# Nanobody design against a MoaD/ThiS family protein

The target is a MoaD/ThiS family protein from the TACK group.

Target sequence: MPRVRFRFYLTAREVIGSKEVEVEPPGPTLGEALAALRERLGEKSRVVFDGDGSLKAHYTLIMDGEVIRLPRGLSREIPDGAVIDVLPPVGGG

Starting nanobody, numbered sequentially along the chain: QLQLVESGGGLVQAGGSMRLSCAASRNVDNYIVGWHRQAPGKQRELVAKILQDYTDYADSVKGRFTISRDNTKNTVYLQMNSLKVEDTAVYYCAALDYQHREQYWGQGTQVTVSS

Predicted structure:
């Protein structure tokens, strides 16, 4: 089971109160890592996730300097020790 | 229409130091800015990157290279210390606008480390 570190930026960092959260999902996919993150964040998860559990619109996930395309990327397997940047939308644009 | 201009490359002796600059035409605090390098016959590799207060480095340069930024000058730096012949490459500054999925590249600057 991979250990996955999520880094938070902007309003997400402010609301969550931490620069980084590490999760250990029960399976290897990005979707499983995001579900583990949502559970870990509890009530604060609403800054990143909608009520149905999906990532809020216009959030960007980046791994290894590349934007992960969603929803297709949810089935992508994530290596142990992966770092994923969670970037909320910025104004205008 | 972000423009990136690298400067600071040249010839340096092994063990020496050099500082590269990447001047951006506007603020890049919300971009992922990275230095990449490509030696002859090798693949281009990410050397260092910065996004806000996060920095990351390739293992081959940890402890020797430092990426930093000066937001008042819209400039990102790569301080390279304890240079080795193996660091010889063309160094490129790149910025990723992750919201619009656009990447911008500078023209590159040659760094040559002589023994």
């Amino acid at each position: 089971m991979p250990r996955v570190r999520f880094r938070f930026y902007l309003t997400a960092r402010e609301v969550i109160g931490s620069k980084e959260v590490e999760v250990e999902p029960p399976g290897p996919t990005l979707g499983e890592a995001l579900a583990a993150l949502r559970e870990r964040l509890g009530e604060k998860s609403r800054v990143v996730f909608d009520g149905d559990g999906s990532l809020k619109a216009h959030y960007t996930l980046i791994m290894d300097g590349e934007v992960i395309r969603l929803p297709r990327g949810l089935s992508r397997e994530i290596p142990d020790g992966a770092v994923i940047d969670v970037l909320p939308p910025v104004g205008g644009g | 229409q972000l423009q990136l201009v690298e400067s600071g490359g040249g010839l340096v002796q092994a063990g020496g130091s050099m500082r590269l600059s990447c001047a951006a035409s506007r603020n890049v605090d919300n971009y992922i800015v990275g230095w990449h390098r490509q030696a002859p016959g090798k693949q281009r590799e990410l050397v260092a990157k910065i996004l806000q207060d996060y920095t990351d480095y390739a293992d081959s340069v940890k402890g020797r290279f430092t990426i930093s930024r000066d937001n008042t000058k819209n400039t990102v730096y790569l301080q390279m210390n304890s240079l080795k012949v193996e660091d010889t490459a063309v160094y490129y500054c790149a910025a990723l606008d992750y919201q619009h999925r656009e990447q911008y590249w500078g023209q590159g600057t040659q760094v040559t480390v002589s023994s």

All structures and effects on binding described here are computed predictions, untested by experiment.

## CDR2 and the target's Tyr9

True or false: would glutamine in place of both Leu51 and Tyr54 in the binder's CDR2 favor binding?

False; it is predicted to disfavor binding relative to the parent sequence, meaning the best design so far. Leu51 rests on target Tyr9 and Leu87, while Tyr54 lies against target Arg7, Tyr9, Arg13 and Lys19 and hydrogen-bonds to the Lys19 backbone. The variant cannot be placed reliably, perhaps because two polar side chains cover this surface poorly.

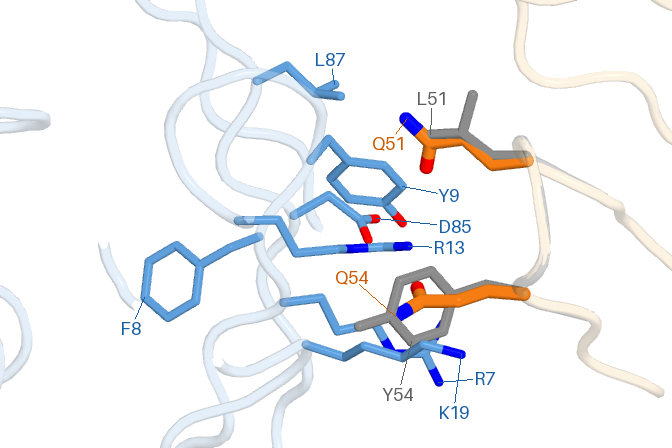
Glutamine in place of Leu51 and Tyr54, overlaid on the parent pose near target Tyr9, Arg13 and Leu87, with old side chains gray, new ones orange and target residues blue. Each close-up shows one of several predicted models, with close polar atoms joined by dashes; the text follows the consensus of the predictions, so the two can differ.

Do aspartate in place of Lys49 and methionine in place of Leu51, both in CDR2, make a weaker binder?

Yes, a weaker one is predicted, so the starting design stays. Lys49 only grazes target Gly65 and Asp85, and Leu51 sits on target Tyr9 and Leu87. No dependable pose emerges for the variant. An aspartate might repel the target's Asp85, or flexible methionine might fit less well than leucine.

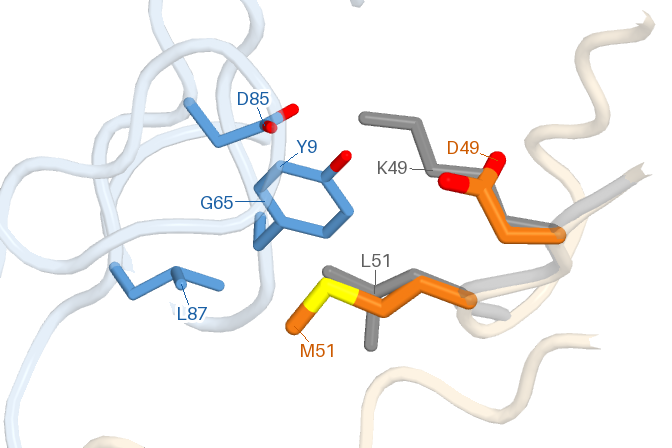
Aspartate in place of Lys49 and methionine in place of Leu51, overlaid on the parent pose near target Tyr9, Asp85 and Leu87.

## CDR1, CDR3 and the target's Ile62

Would aspartate in place of Asn30 and tyrosine in place of Ile32, both in CDR1, count as affinity maturation?

Yes, predicted affinity improves, and both edits are carried forward. Ile32 touches target Ile62; the larger tyrosine keeps that contact and reaches target Gly65 and Asp85. Position 30 goes from brushing target Val90 to having no stable partner. Elsewhere, binder Leu46 meets target Asp64, while binder Arg101 leaves target Val67. The ring's wider coverage is the likelier cause, though neither edit is tested alone.

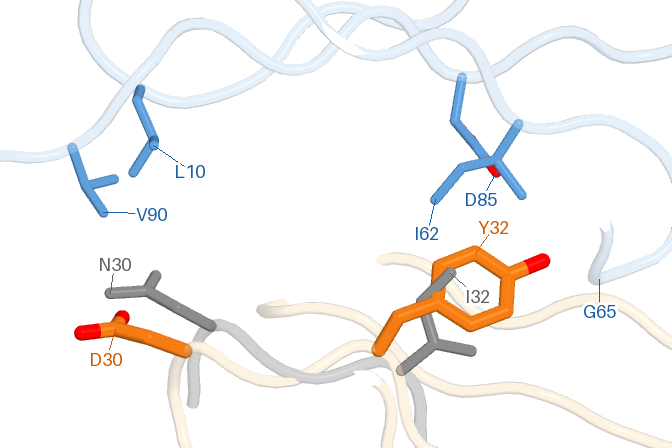
Tyrosine in place of Ile32 and aspartate in place of Asn30, with target Ile62, Gly65, Asp85 and Val90.

How would you characterize the effect of isoleucine in place of Leu96 and glutamine in place of Arg101, both in CDR3?

Very favorable: modeled binding improves greatly, and this variant becomes the parent sequence. Leu96 scarcely reaches target Ile62 and Val67, whereas isoleucine nestles against both. Arg101 holds a positive charge near target Arg69; glutamine instead touches target Val67 and hydrogen-bonds through its backbone to Arg69. Binder His36 and Leu46 gain contact with target Gly65, and the backbone of binder Tyr98 bonds to target Thr60, although binder Lys49 loses a salt bridge to target Asp85. Closer hydrophobic fit and relief of repulsion may both contribute.

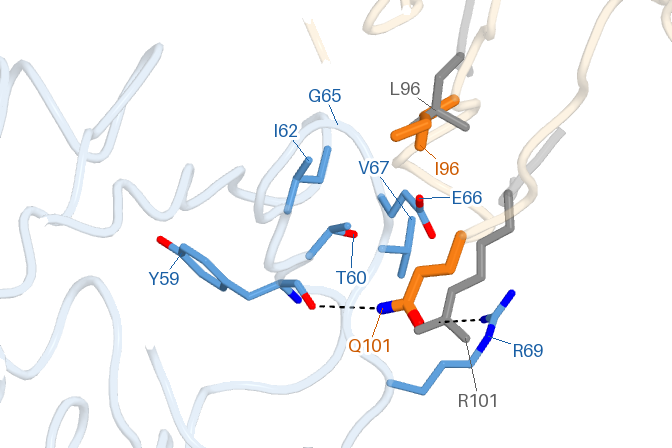
Isoleucine in place of Leu96 and glutamine in place of Arg101, with target Ile62, Val67 and Arg69.

Which binds more strongly, the parent sequence or a CDR3 variant with phenylalanine in place of Ile96 and methionine in place of Gln103?

The parent sequence, by a wide predicted margin. Phenylalanine adds target Thr60 to isoleucine's contacts, but methionine merely leans on target Val67, where glutamine hydrogen-bonds to the backbone of target Gly65 and Val67. The binder shifts, and its Tyr32 loses a hydrogen bond to target Asp85. The lost polar contacts plausibly outweigh the added packing.

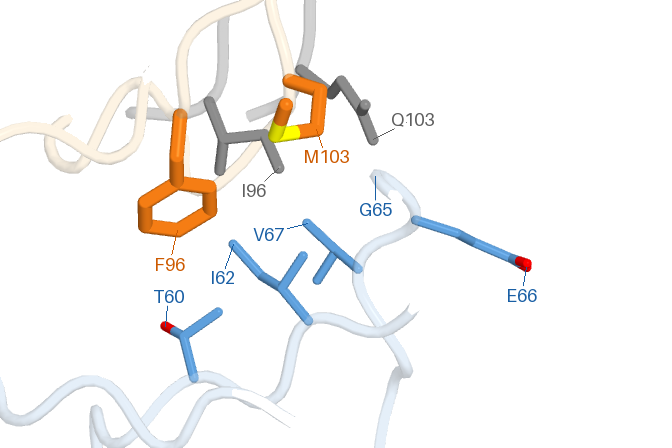
Phenylalanine in place of Ile96 and methionine in place of Gln103, with target Thr60, Ile62, Gly65 and Val67.

## CDR2 and CDR3 around the target's Tyr9, Leu87 and Val90

Do isoleucine in place of Leu51 and histidine in place of Tyr98 help or hurt the binder?

They hurt predicted binding and are dropped. Isoleucine keeps leucine's contact with target Tyr9 but misses target Leu87. Histidine preserves tyrosine's backbone hydrogen bond and its contacts with target Thr60, Leu87 and Val90, while neighboring Gln99 in the binder loses Val90. Thinner coverage of this nonpolar patch may be responsible, even though binder Tyr32 now reaches Leu87.

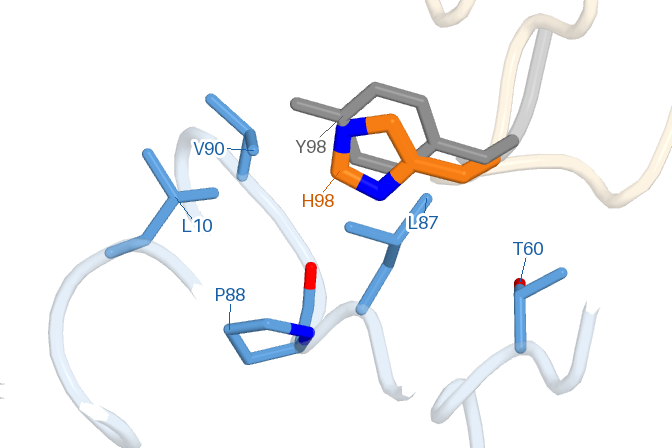
Histidine in place of Tyr98, with target Thr60, Leu87 and Val90.

True or false: would phenylalanine in place of Tyr98 and glycine in place of Gln99, both in CDR3, favor binding?

False; binding is expected to weaken. Phenylalanine reproduces tyrosine's contacts, but glycine has no side chain to replace glutamine against target Val90. That loss or a floppier loop could explain the result, though a role for the missing tyrosine hydroxyl cannot be excluded.

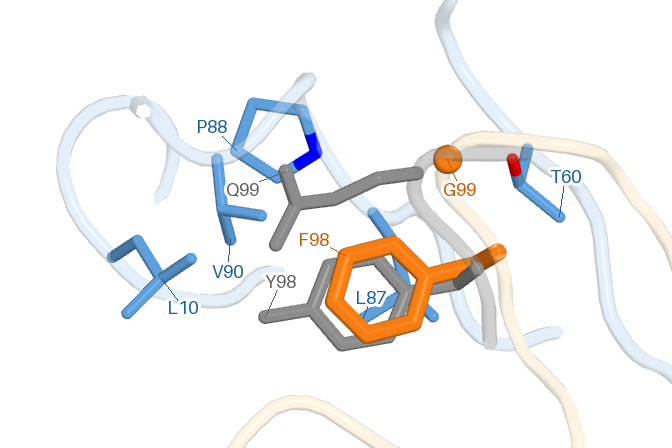
Phenylalanine in place of Tyr98 and glycine in place of Gln99, with target Thr60, Leu87 and Val90.

Does the binder become weaker with phenylalanine in place of both Leu51 and Ile96?

Not weaker, just about equivalent in the prediction, so the parent sequence stays. Both rings keep the old contacts, with Phe51 adding target Pro88 and Val90 and Phe96 adding target Thr60. Binder Gln52 and Tyr54 also meet target Leu10. However, binder Tyr98 lets go of Thr60 and binder Gln99 of Val90, so gains and losses may cancel.

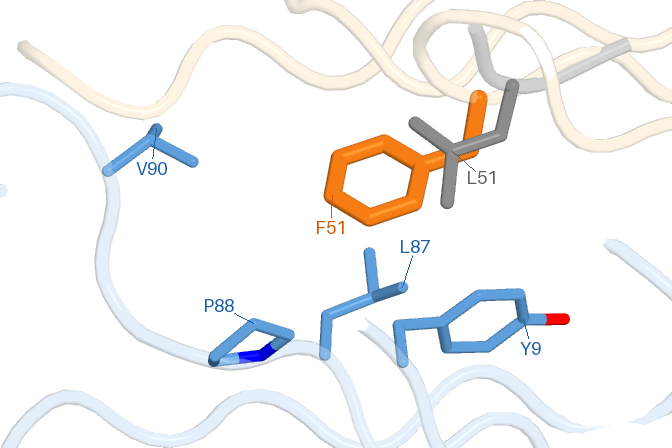
Phenylalanine in place of Leu51, with target Tyr9, Leu87, Pro88 and Val90.

Would phenylalanine in place of Ile96 and glycine in place of Gln99 mature the binder's affinity?

No, predicted affinity erodes sharply. In the parent sequence, Ile96 fits against target Ile62 and Val67, and Gln99 against target Val90. The variant has no trustworthy pose, so its contacts cannot explain the drop. A bulkier residue combined with a more flexible backbone might unsettle CDR3.

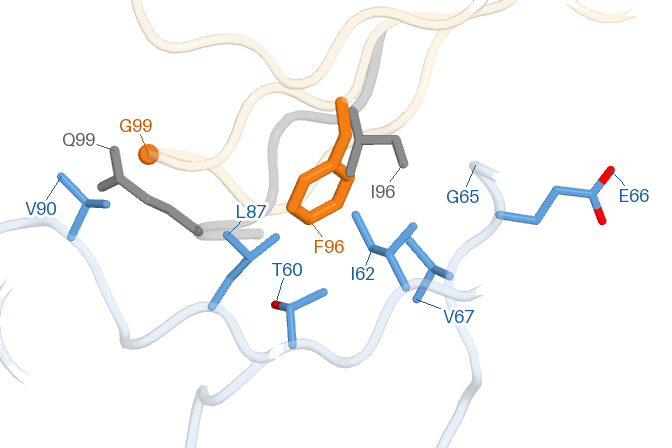
Phenylalanine in place of Ile96 and glycine in place of Gln99, with target Ile62, Val67 and Val90.

What is the effect on the binder of phenylalanine in place of Leu51 and methionine in place of Gln103?

Neutral: computed binding is about the same, and neither edit is kept. Phe51 adds target Leu10 to leucine's contacts, while Met103 trades glutamine's hydrogen bonds for contact with target Glu66. Both variants containing Phe51 break even, which suggests that the ring offsets a costly partner edit, although it is not tested alone.

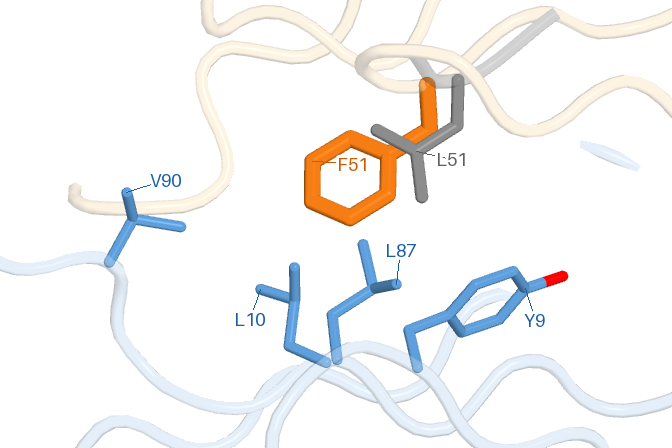
Phenylalanine in place of Leu51, with target Tyr9, Leu10 and Leu87.

How does a binder with tryptophan in place of Tyr54 and proline in place of Ile96 rank against the parent sequence?

The parent sequence is predicted to bind far more strongly. Tryptophan stays on target Tyr9 but exchanges target Arg13 for Lys19, and proline keeps target Ile62 but loses Val67. The binder shifts, breaking its Tyr98 backbone bond to target Thr60 and bringing its Lys49 near the like-charged target Arg7. Proline may distort CDR3, but tryptophan could share the blame.

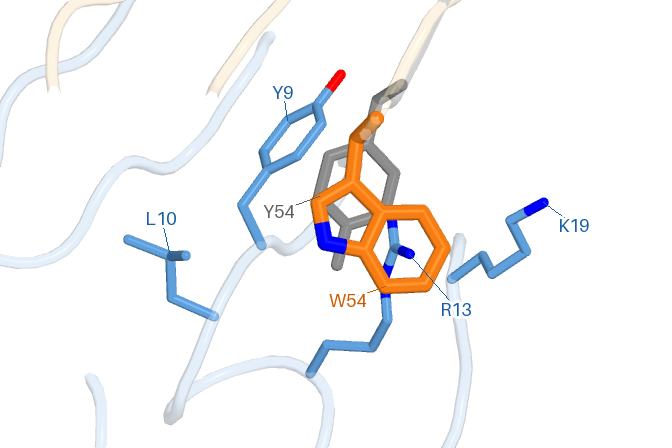
Tryptophan in place of Tyr54, with target Tyr9, Arg13 and Lys19.

## Binder position 101 and the target's Arg69

Do phenylalanine in place of Gln52 in CDR2 and glutamate in place of Gln101 in CDR3 help or hurt?

They hurt modeled binding badly. Gln52 only skims target Leu10, whereas phenylalanine lies against target Tyr9 and Leu10. Glutamate forms a salt bridge with target Arg69 but gives up glutamine's backbone hydrogen bond and its contact with target Val67. Binder Leu46 also leaves target Gly65. The new charge pair may not repay these losses and the cost of shedding water.

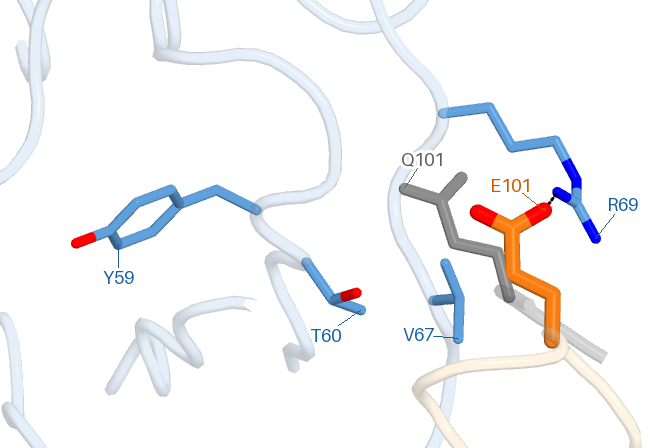
Glutamate in place of Gln101, with target Val67 and Arg69.

True or false: would tyrosine in place of Ile96 and glutamate in place of Gln101, both in CDR3, favor binding?

False; they are predicted to disfavor it strongly. Both original side chains rest on target Val67, and the variant finds no convincing pose. A large ring and a charged group may be poor partners for that small hydrophobic residue.

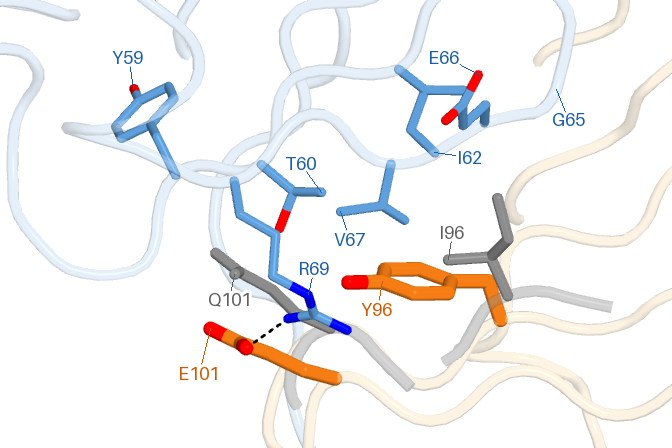
Tyrosine in place of Ile96 and glutamate in place of Gln101, with target Ile62, Val67 and Arg69.

Is the binder weaker with isoleucine in place of Tyr32 and arginine in place of Gln101, restoring two starting residues?

Yes, it is predicted to be much weaker. Isoleucine touches target Leu87, abandoning tyrosine's contacts with target Ile62, Gly65 and Asp85, including the hydrogen bond. Arginine loses glutamine's contacts and again puts positive charge beside target Arg69. Binder Asp30 and Ile96 apparently cannot sustain the earlier gains by themselves.

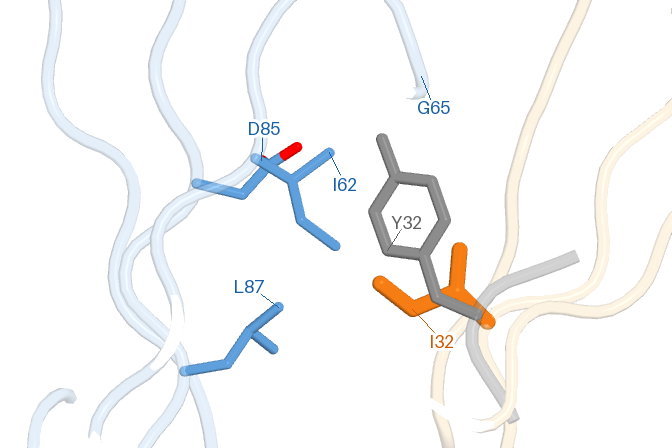
Isoleucine in place of Tyr32, with target Ile62, Gly65, Asp85 and Leu87.

## Binder position 56 and the target's Arg7 and Lys19

Would glutamate in place of Asp56 in CDR2 and methionine in place of Gln103 in CDR3 mature affinity?

No, computed affinity falls steeply. Aspartate forms salt bridges with target Arg7 and Lys19; the longer glutamate keeps only the first and remains near the like-charged target Asp85. Methionine again replaces hydrogen bonds with contact on target Glu66. Weakening two polar anchors at once may account for the drop.

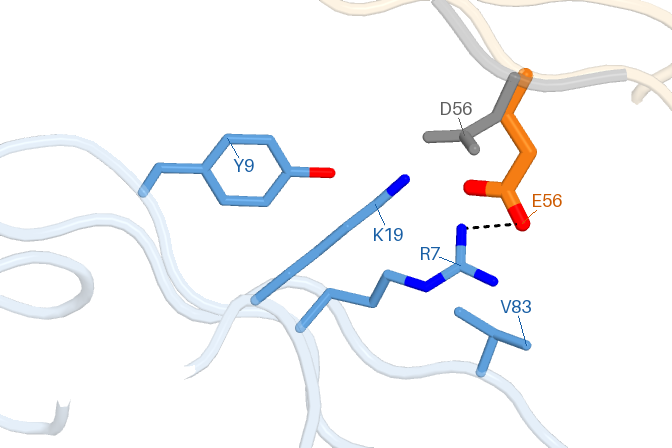
Glutamate in place of Asp56, with target Arg7, Tyr9 and Lys19.

How would you describe the effect of tryptophan in place of Tyr32 in CDR1 and asparagine in place of Asp56 in CDR2?

Very unfavorable: predicted binding suffers greatly, and the binder adopts a different pose. Tryptophan lies on target Leu87 and Val90, away from tyrosine's site at target Ile62 and Asp85. Uncharged asparagine loses both salt bridges and only brushes target Gly65. Either the extra bulk or the missing charge could drive the rearrangement.

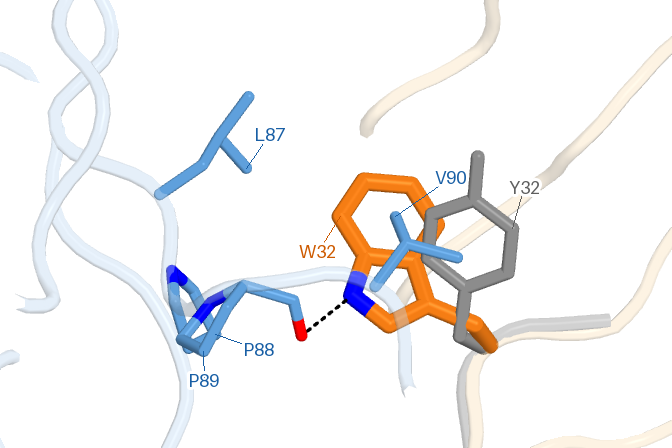
Tryptophan in place of Tyr32, with the old binder overlaid on the new pose near target Leu87, Pro88 and Val90.

## The whole interface

The best design has aspartate in place of Asn30, tyrosine in place of Ile32, isoleucine in place of Leu96 and glutamine in place of Arg101. It is predicted to bind far better than the starting nanobody, with moderate confidence in the modeled interface.

Final sequence: QLQLVESGGGLVQAGGSMRLSCAASRNVDDYYVGWHRQAPGKQRELVAKILQDYTDYADSVKGRFTISRDNTKNTVYLQMNSLKVEDTAVYYCAAIDYQHQEQYWGQGTQVTVSS

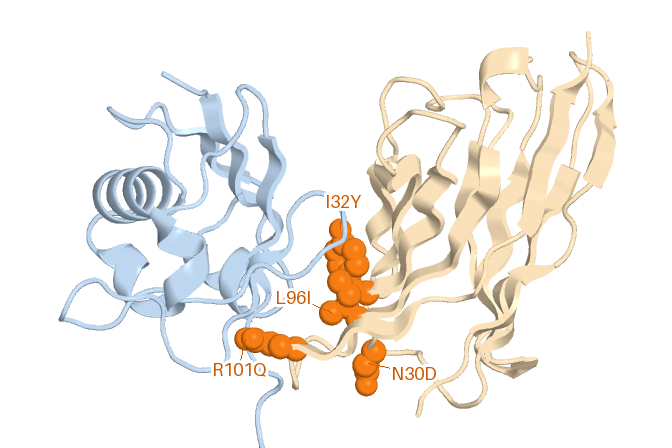
The final complex, with the target pale blue, the binder pale orange and side chains that differ from the start as orange spheres.

The predictions favor a binder that covers the target from Ile62 to Val67 with tyrosine at 32, compact isoleucine at 96 and neutral glutamine at 101, while its Gln103 hydrogen-bonds to the target backbone. They also favor a short acidic side chain at binder position 56, facing target Arg7 and Lys19. Binder Leu51 and Tyr54 cover target Tyr9, with phenylalanine apparently tolerated at 51, and binder Tyr98 and Gln99 cover target Val90.

Because the edits come in pairs, the cautions for single positions are inferences. The predictions argue against either charge at binder position 101, glycine at 99, tryptophan at 32, and proline or tyrosine at 96. Phenylalanine at 96 and methionine at 103 break even only alongside phenylalanine at 51.